The target was a DUF6894 domain-containing protein from Microvirga: MPRYYFHVIDGRSIIDNEGAELAGLRQARVEAIQLAGAILRDEGDTFWKGEQWHMNVTDASGRSVLKLHFSADDQGIAPDEDREIETLA

The starting design was an 88-residue minibinder: MNLEEKFDEIIRKIDELGEGEEIERVKFLINKLKESALKSKHLPYIRYLVSKTIQKLDDIMADGNYSKDEVLREANEFLEKLKRALAQ

Computed backbone of the complex, before any changes:
Amino acid sequence: MPRYYFHVIDGRSIIDNEGAELAGLRQARVEAIQLAGAILRDEGDTFWKGEQWHMNVTDASGRSVLKLHFSADDQGIAPDEDREIETLA
Amino acid sequence: MNLEEKFDEIIRKIDELGEGEEIERVKFLINKLKESALKSKHLPYIRYLVSKTIQKLDDIMADGNYSKDEVLREANEFLEKLKRALAQ
């Protein structure tokens, strides 16, 4: 089974050195969304402190197979607002 | 560091606070939940959570005047999030 690595960057990098064995890219997309949802739920009050958030999912060779960006555009808030949400396929 | 080593790192940071009933309770609970966490189907989130907790504890404890209560508050938040993840 392929192994995918879920790296989270929110100003500081949290590198996934262990990964997860998943059936394929479809499952990796589901896992990425579930992970992103859990993180955002748990970090809701700290998300707005200015760090740009994204997730980079890589395969065993280190190739990026999926990137997620999450952002909010808060009216009148200073420079950490350049965020976007990528739609998952 | 692998997930087990990261759990042990958190326990070591709490141990650095010294002696205390709450300190011992937190260390015990983290160590107890480690076994379940290593077998969880939610490993990507648990690995993120543990790594993020280490970063937060490092930030708190890098201040030469850090608060034991702040460290324990962070550790208890970690425990609550970990329990929630394991209950799913």

The target's site combined a hydrophobic patch (Phe6, Val8, Ile14, Leu35 and Ile39) with Arg12 and several acidic residues, including Asp10, Asp16, Glu18, Asp42 and Glu43. The binder met it mainly through helix 3, with support from helix 4.

All structures and binding effects described here were computed, not measured. Each mutant was made from the running best, initially the starting design. Mutated residues belong to the binder, and the partners they touch belong to the target.

## Mutant 1

Arg47 to Asp and Gln55 to Ile changed helix 3. Arg47 had formed a salt bridge with target Asp16, touched Glu18 and hydrogen-bonded to the Gly19 backbone. Gln55 had rested against target Arg12 and Ile14 and bonded to the Ser13 backbone.

The prediction for this pair was worse binding, and it was dropped. Ile55 kept the packing but lost the hydrogen bond, while Asp47 sat close to target Asp16, suggesting repulsion between like charges.

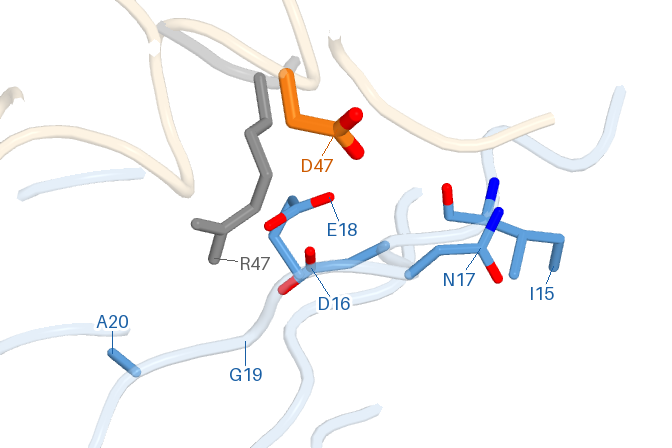
Arg47 to Asp, with the old side chain gray, the new one orange and target residues Ile15 through Ala20 blue. Only one of the repeated predictions is pictured each time, with dashes for its possible hydrogen bonds; the text goes by what most predictions agree on, which may be fewer bonds.

## Mutant 2

Asn2 to His altered a loop residue that grazed target Glu18, and Gln55 to Tyr enlarged the side chain beside Ser13.

Applied to the running best, these mutations were predicted to disfavor binding. His2 had no lasting partner, but Tyr55 kept glutamine's contacts, and polar interactions appeared elsewhere. The contacts did not explain the decline.

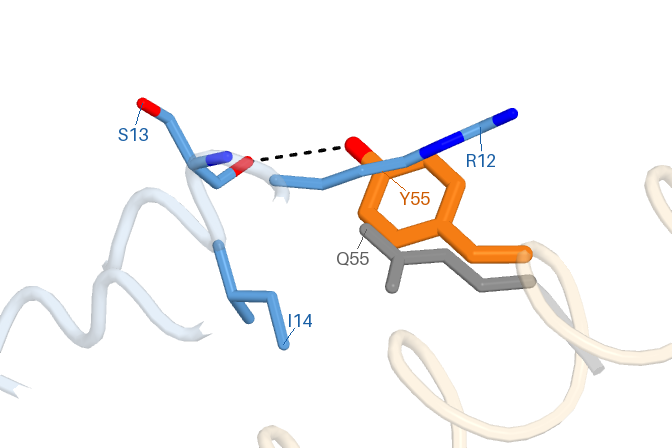
Gln55 to Tyr beside target Arg12, Ser13 and Ile14.

## Mutant 3

Lys6 to Leu, in helix 1, accompanied Asp59 to Glu and Arg84 to Lys. Lys6 had brushed target Ile15; Asp59 (helix 3) and Arg84 (helix 4) had formed salt bridges with target Arg12 and Asp42, respectively.

Following these mutations, the modelled binder bound more weakly. Both bridges disappeared, as did one from binder Lys81 to target Glu43. Conserving charge apparently did not conserve the geometry needed for pairing.

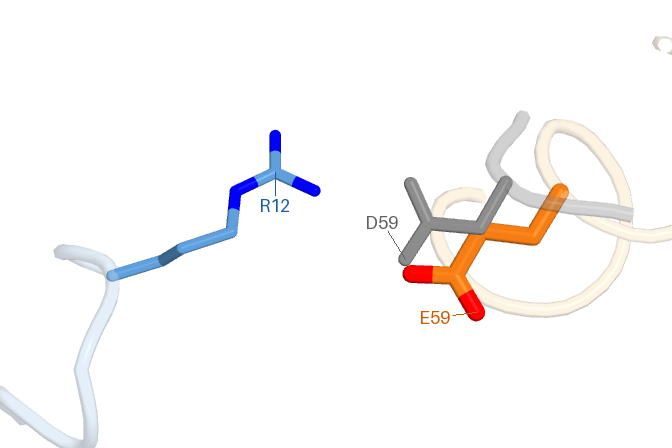
Asp59 to Glu beside target Arg12.

## Mutant 4

Pro44 to Ala, Arg47 to Ile and Tyr48 to Phe all lay in helix 3. Pro44 had skimmed target Glu31 and Leu35, Arg47 had paired with Asp16, and Tyr48 had covered Val8, Ile14 and Ile39.

The trio was predicted to leave complex formation about unchanged and was not kept. Ala44 reached target Phe6, Ile47 lay against Asp16 and Glu18, and Phe48 preserved the ring's contacts. New packing may have offset the lost salt bridge.

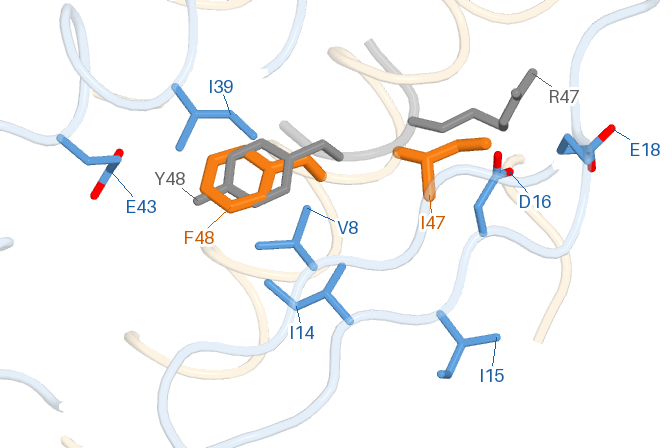
Tyr48 to Phe and Arg47 to Ile among target Val8, Ile14, Asp16, Glu18 and Ile39.

## Mutant 5

Tyr45 to Ile and Tyr48 to Met replaced two helix 3 rings over the hydrophobic patch. Tyr45 had touched target Leu35 and Ala38 and hydrogen-bonded to Asp42.

In short, worse binding was expected. Both replacements retained hydrophobic contacts, but Ile45 lost Asp42. The missing hydroxyl, or the loss of broad, rigid rings, could have been responsible.

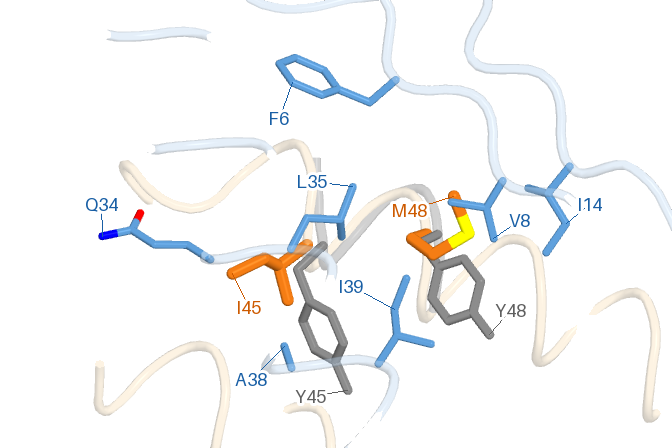
Tyr48 to Met and Tyr45 to Ile among target Val8, Ile14, Leu35, Ala38 and Ile39.

## Mutant 6

Binder Arg12 to Lys, in helix 1, joined Thr53 to Met and Asp58 to Asn in helix 3. None of the original residues had a steady partner.

On the running best, the set was computed to be roughly binding-neutral and was not adopted. The replacements also stayed off the target. Binder Lys56 lost its bridge to target Glu43, suggesting that this pairing was dispensable.

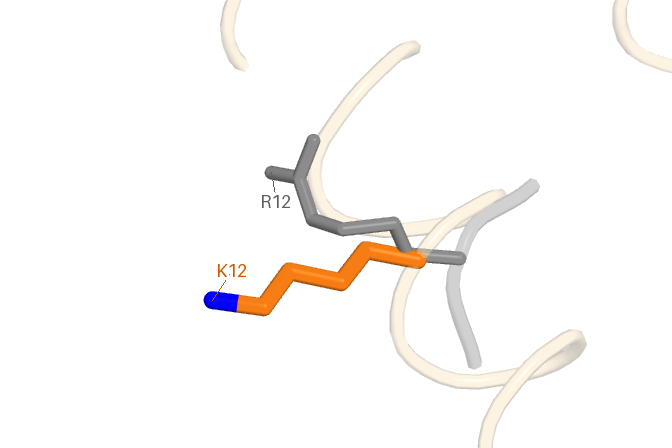
Binder Arg12 to Lys, with no target residue near enough to draw.

## Mutant 7

Asn2 to His, Asp59 to Phe and Arg84 to Asp altered a glancing contact with target Glu18 and the bridges to target Arg12 and Asp42.

Afterward, predicted binding was weaker. His2 hydrogen-bonded to Glu18 and Phe59 leaned on target Arg12, but Asp84 found no partner, and binder Lys56 and Lys81 lost their bridges to Glu43. Reversing a positive charge near acidic residues plausibly contributed.

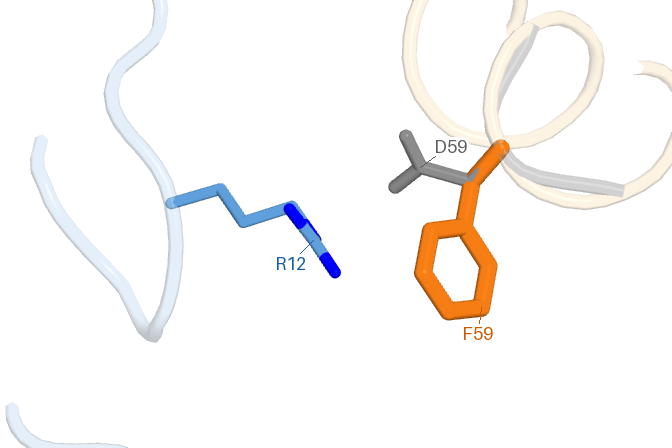
Asp59 to Phe beside target Arg12, with the old binder laid onto the new pose.

## Mutant 8

Pro44 to Ser and Tyr48 to Ala, at the hydrophobic patch, came with Lys81 to Glu in helix 4. Lys81 had touched target Asp42 and paired with Glu43.

The combination was predicted to strongly disfavor complex formation. No reliable bound arrangement emerged, so contacts could not be assigned. Removing a large ring and directing an acid toward two others were both plausible causes.

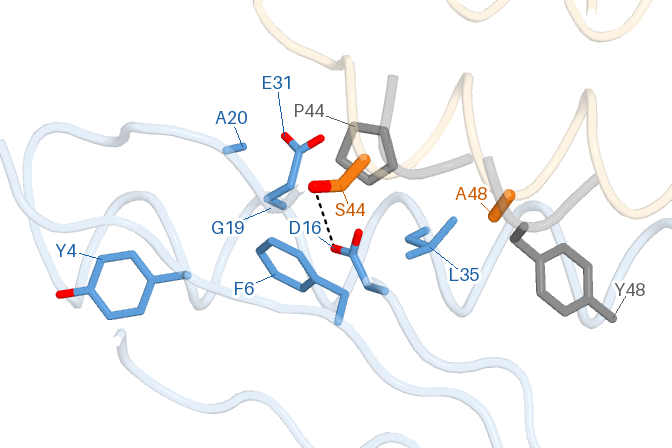
Tyr48 to Ala and Pro44 to Ser, with target residues including Phe6, Glu31 and Leu35.

## Mutant 9

Ser51 to Asp and Lys52 to Asn changed neighbors in helix 3. Ser51 had grazed target Ile14, while Lys52 had lain against it and bridged to Asp10.

The computed verdict was worse binding. Asn52 retained Ile14 but lost the bridge, and Asp51 made only faint contacts. Making this face more negative probably suited the acidic site poorly.

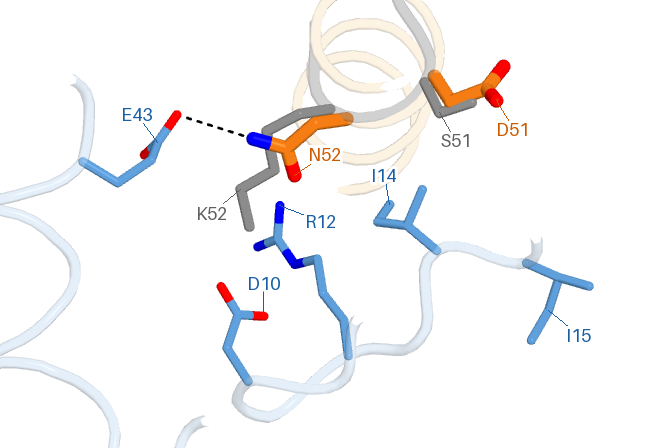
Lys52 to Asn and Ser51 to Asp near target Asp10, Ile14 and Ile15.

## Mutant 10

Leu29 to Glu, in helix 2, and Ala87 to Ser, in helix 4, replaced residues without regular target contacts.

Added to the running best, they were predicted to be about neutral and were set aside. Neither new side chain engaged the target, which probably explained the result.

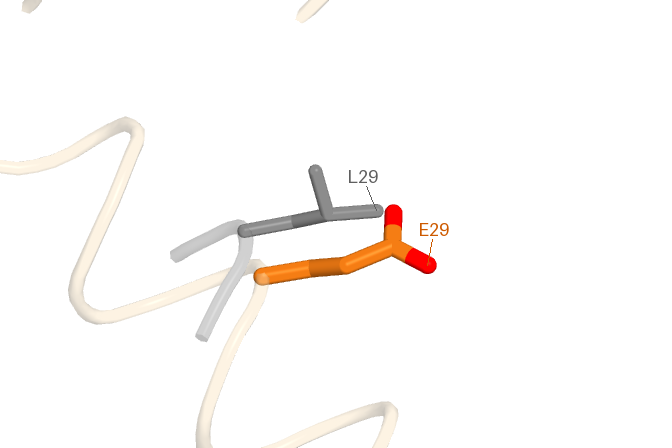
Leu29 to Glu, with no target residue within drawing range.

## Mutant 11

Lys6 to Trp added bulk at a light contact with target Ile15. Gln55 to Asn shortened the side chain spanning target Arg12, Ser13 and Ile14.

With both mutations, the binder was expected to bind far more weakly, and it could not be placed with confidence. Asparagine may have fallen short of the target's backbone, or tryptophan may have crowded the interface.

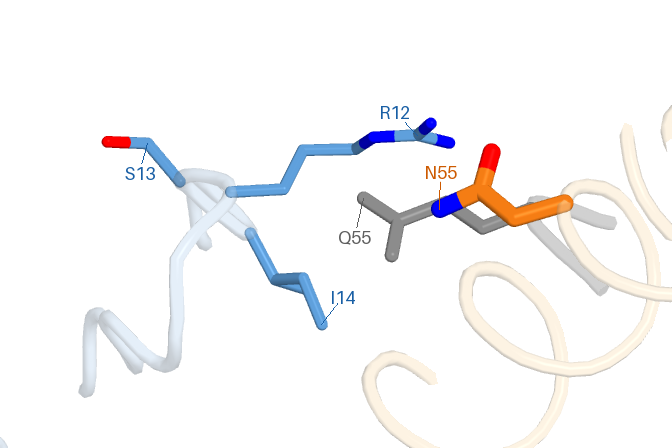
Gln55 to Asn with target Arg12, Ser13 and Ile14.

## Mutant 12

Arg47 to Pro, Tyr48 to Ile and Lys56 to Gln replaced helix 3 partners of target Asp16, the hydrophobic patch and Glu43, respectively.

In the prediction, these mutations heavily disfavored complex formation, leaving no trustworthy structure. Proline lacks the amide hydrogen used in helical bonding, so distortion of helix 3 may have compounded the side-chain losses.

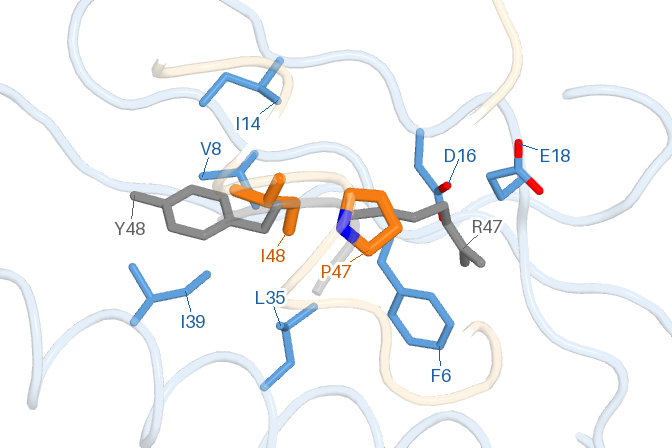
Tyr48 to Ile and Arg47 to Pro with target Val8, Ile14, Asp16, Glu18 and Ile39.

## Mutant 13

Arg47 to Glu reversed the charge paired with target Asp16, and Ser51 to Tyr enlarged a residue that just reached Ile14.

The forecast was far worse binding, with no dependable placement of the binder. Repulsion at position 47 would agree with mutant 1, although tyrosine might also have been too large for position 51.

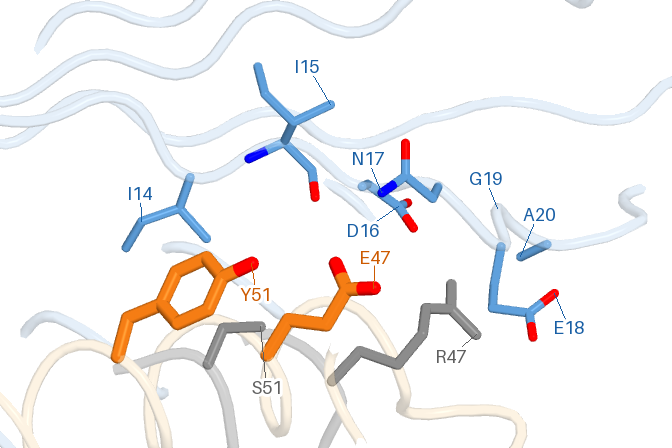
Arg47 to Glu and Ser51 to Tyr with target Ile14 through Ala20.

## Mutant 14

Binder Arg12 to Lys returned alongside Gly64 to Pro in a loop. Neither position had consistently touched the target.

Introduced into the running best, the pair was modelled as roughly binding-neutral and was not retained. Both remained out of contact, and the loop apparently tolerated the stiffer residue.

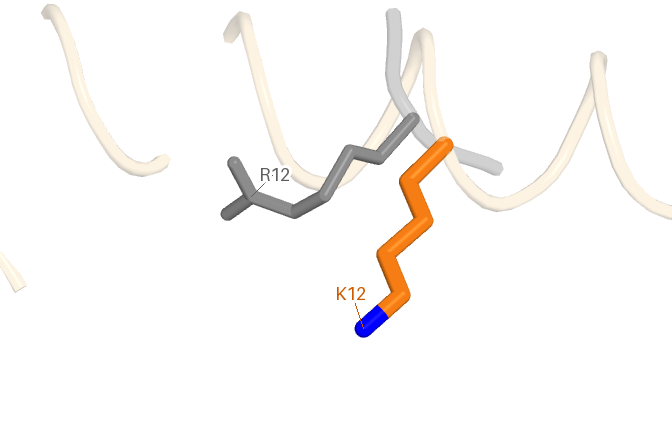
Binder Arg12 to Lys, too distant for any target residue to appear.

## Mutant 15

Lys52 to Leu and Asp59 to Leu removed the charges paired with target Asp10 and Arg12.

The resulting binder was predicted to bind about as strongly as before, and the running best stood. Leu52 lay against target Arg12 and Ile14, whereas Leu59 had no stable contact. Neither bridge seemed essential, although leucine's packing may have compensated for their loss.

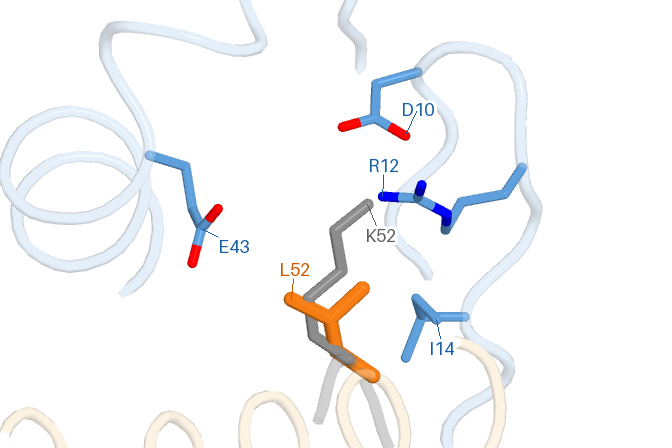
Lys52 to Leu among target Asp10, Arg12, Ile14 and Glu43.

## Mutant 16

Arg47 to Asn, Tyr48 to Met and Asp59 to Leu changed partners of target Asp16, the hydrophobic patch and target Arg12.

Together they were computed to disfavor complex formation sharply. Asn47 hydrogen-bonded to Asp16 but lost Glu18 and Gly19; Met48 still reached the patch, and Leu59 had no partner. Since mutant 15 had tolerated Leu59, losing both the charge at 47 and the ring at 48 seemed the likelier cause.

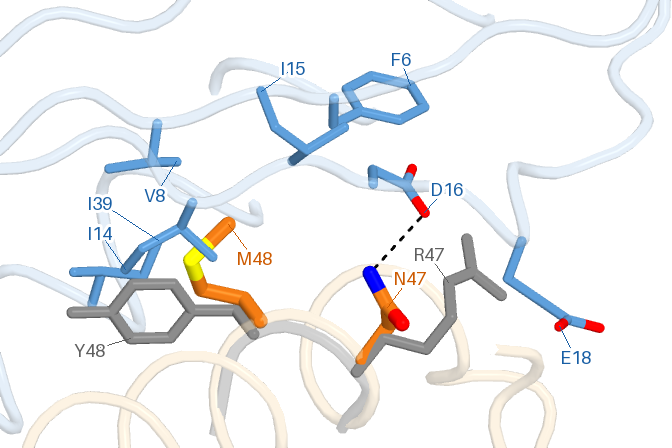
Tyr48 to Met and Arg47 to Asn among target Val8, Ile14, Asp16, Glu18 and Ile39.

## Mutant 17

Pro44 to Leu and Met61 to Lys, in helix 3, accompanied Lys81 to Phe. Pro44 had scarcely met target Glu31 and Leu35, Met61 had no steady partner, and Lys81 had contacted Asp42 and Glu43.

Following these mutations, predicted binding was far stronger, and this mutant became the running best. Leu44 rested on target Phe6 and Phe81 on Asp42, while Lys61 stayed free of the target. Binder Arg47 gained a bridge to Glu18, and binder Tyr48 hydrogen-bonded to Glu43 as Lys56 released it. Fuller nonpolar packing and rearranged polar contacts probably helped, but no mutation was tested alone.

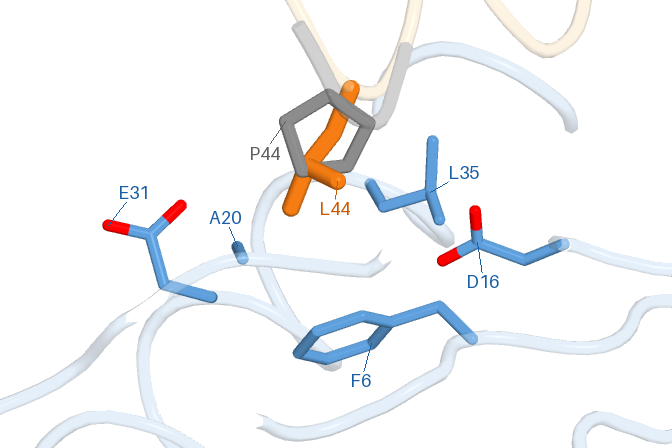
Pro44 to Leu among target Phe6, Asp16, Ala20, Glu31 and Leu35.

## Mutant 18

Tyr45 to Gly and Arg47 to Lys were made in the new running best. There, Tyr45 had touched target Leu35, Ala38, Ile39 and Asp42, and Arg47 had bridged both Asp16 and Glu18.

The prediction came out worse for binding, and the pair was dropped. Gly45 merely brushed Leu35, while Lys47 kept Glu18 and Gly19 but lost Asp16. Lost ring packing, glycine's flexibility and lysine's smaller charged group could each have mattered.

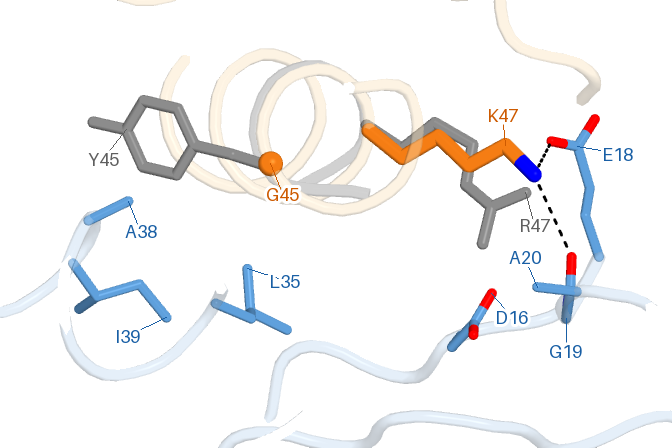
Arg47 to Lys and Tyr45 to Gly among target Asp16, Glu18, Leu35, Ala38 and Ile39.

## Mutant 19

Val50 to Ser, in helix 3, and Glu80 to Ile, in helix 4, replaced residues with no persistent target contact.

Applied to the running best, the pair was predicted to favor binding and was carried forward. Neither replacement engaged the target, so the contacts did not explain the gain.

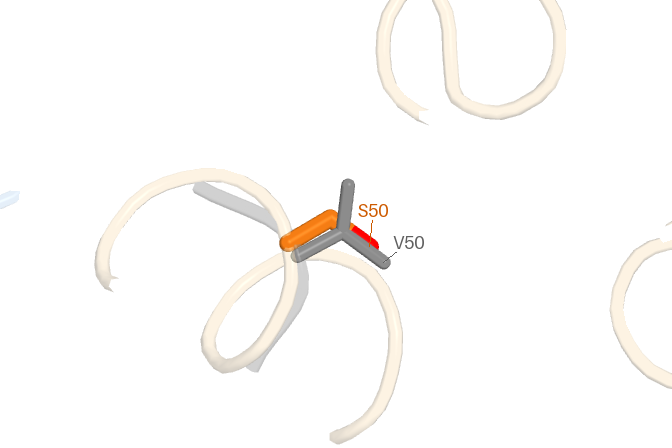
Val50 to Ser, with no target residue close enough to show.

## The resulting design

Mutant 19 was the overall best, combining Pro44 to Leu, Val50 to Ser, Met61 to Lys, Glu80 to Ile and Lys81 to Phe. Its interface was confidently modelled, and its predicted binding was far better than that of the starting design.

Its sequence was: MNLEEKFDEIIRKIDELGEGEEIERVKFLINKLKESALKSKHLLYIRYLSSKTIQKLDDIKADGNYSKDEVLREANEFLIFLKRALAQ

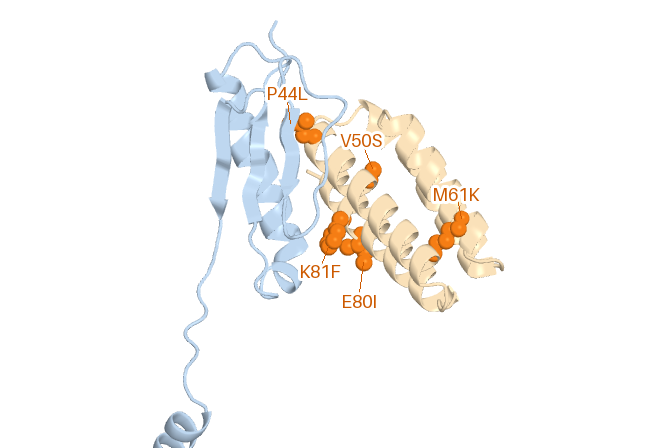
The final complex, with the target pale blue, the binder pale orange and side chains that differ from the start as orange spheres.

The predictions favored a helix presenting aromatic rings at binder positions 45 and 48 to the hydrophobic patch, with tyrosine hydroxyls reaching target Asp42 and Glu43. They also favored arginine at 47 for target Asp16 and Glu18, glutamine at 55 along the Ser13 backbone, and arginine at 84 for Asp42. The large gain came with nonpolar bulk at 44 and 81, against target Phe6 and Asp42, together with Lys61. Salt bridges from binder positions 52, 56 and 59 appeared more negotiable.

Because mutations always came in groups, these individual preferences remained inferences. The patterns to avoid were new acidic side chains facing the target's acids, loss of the rings at 45 and 48, replacement of Gln55, and introduction of glycine at 45 or proline at 47 in the binding helix.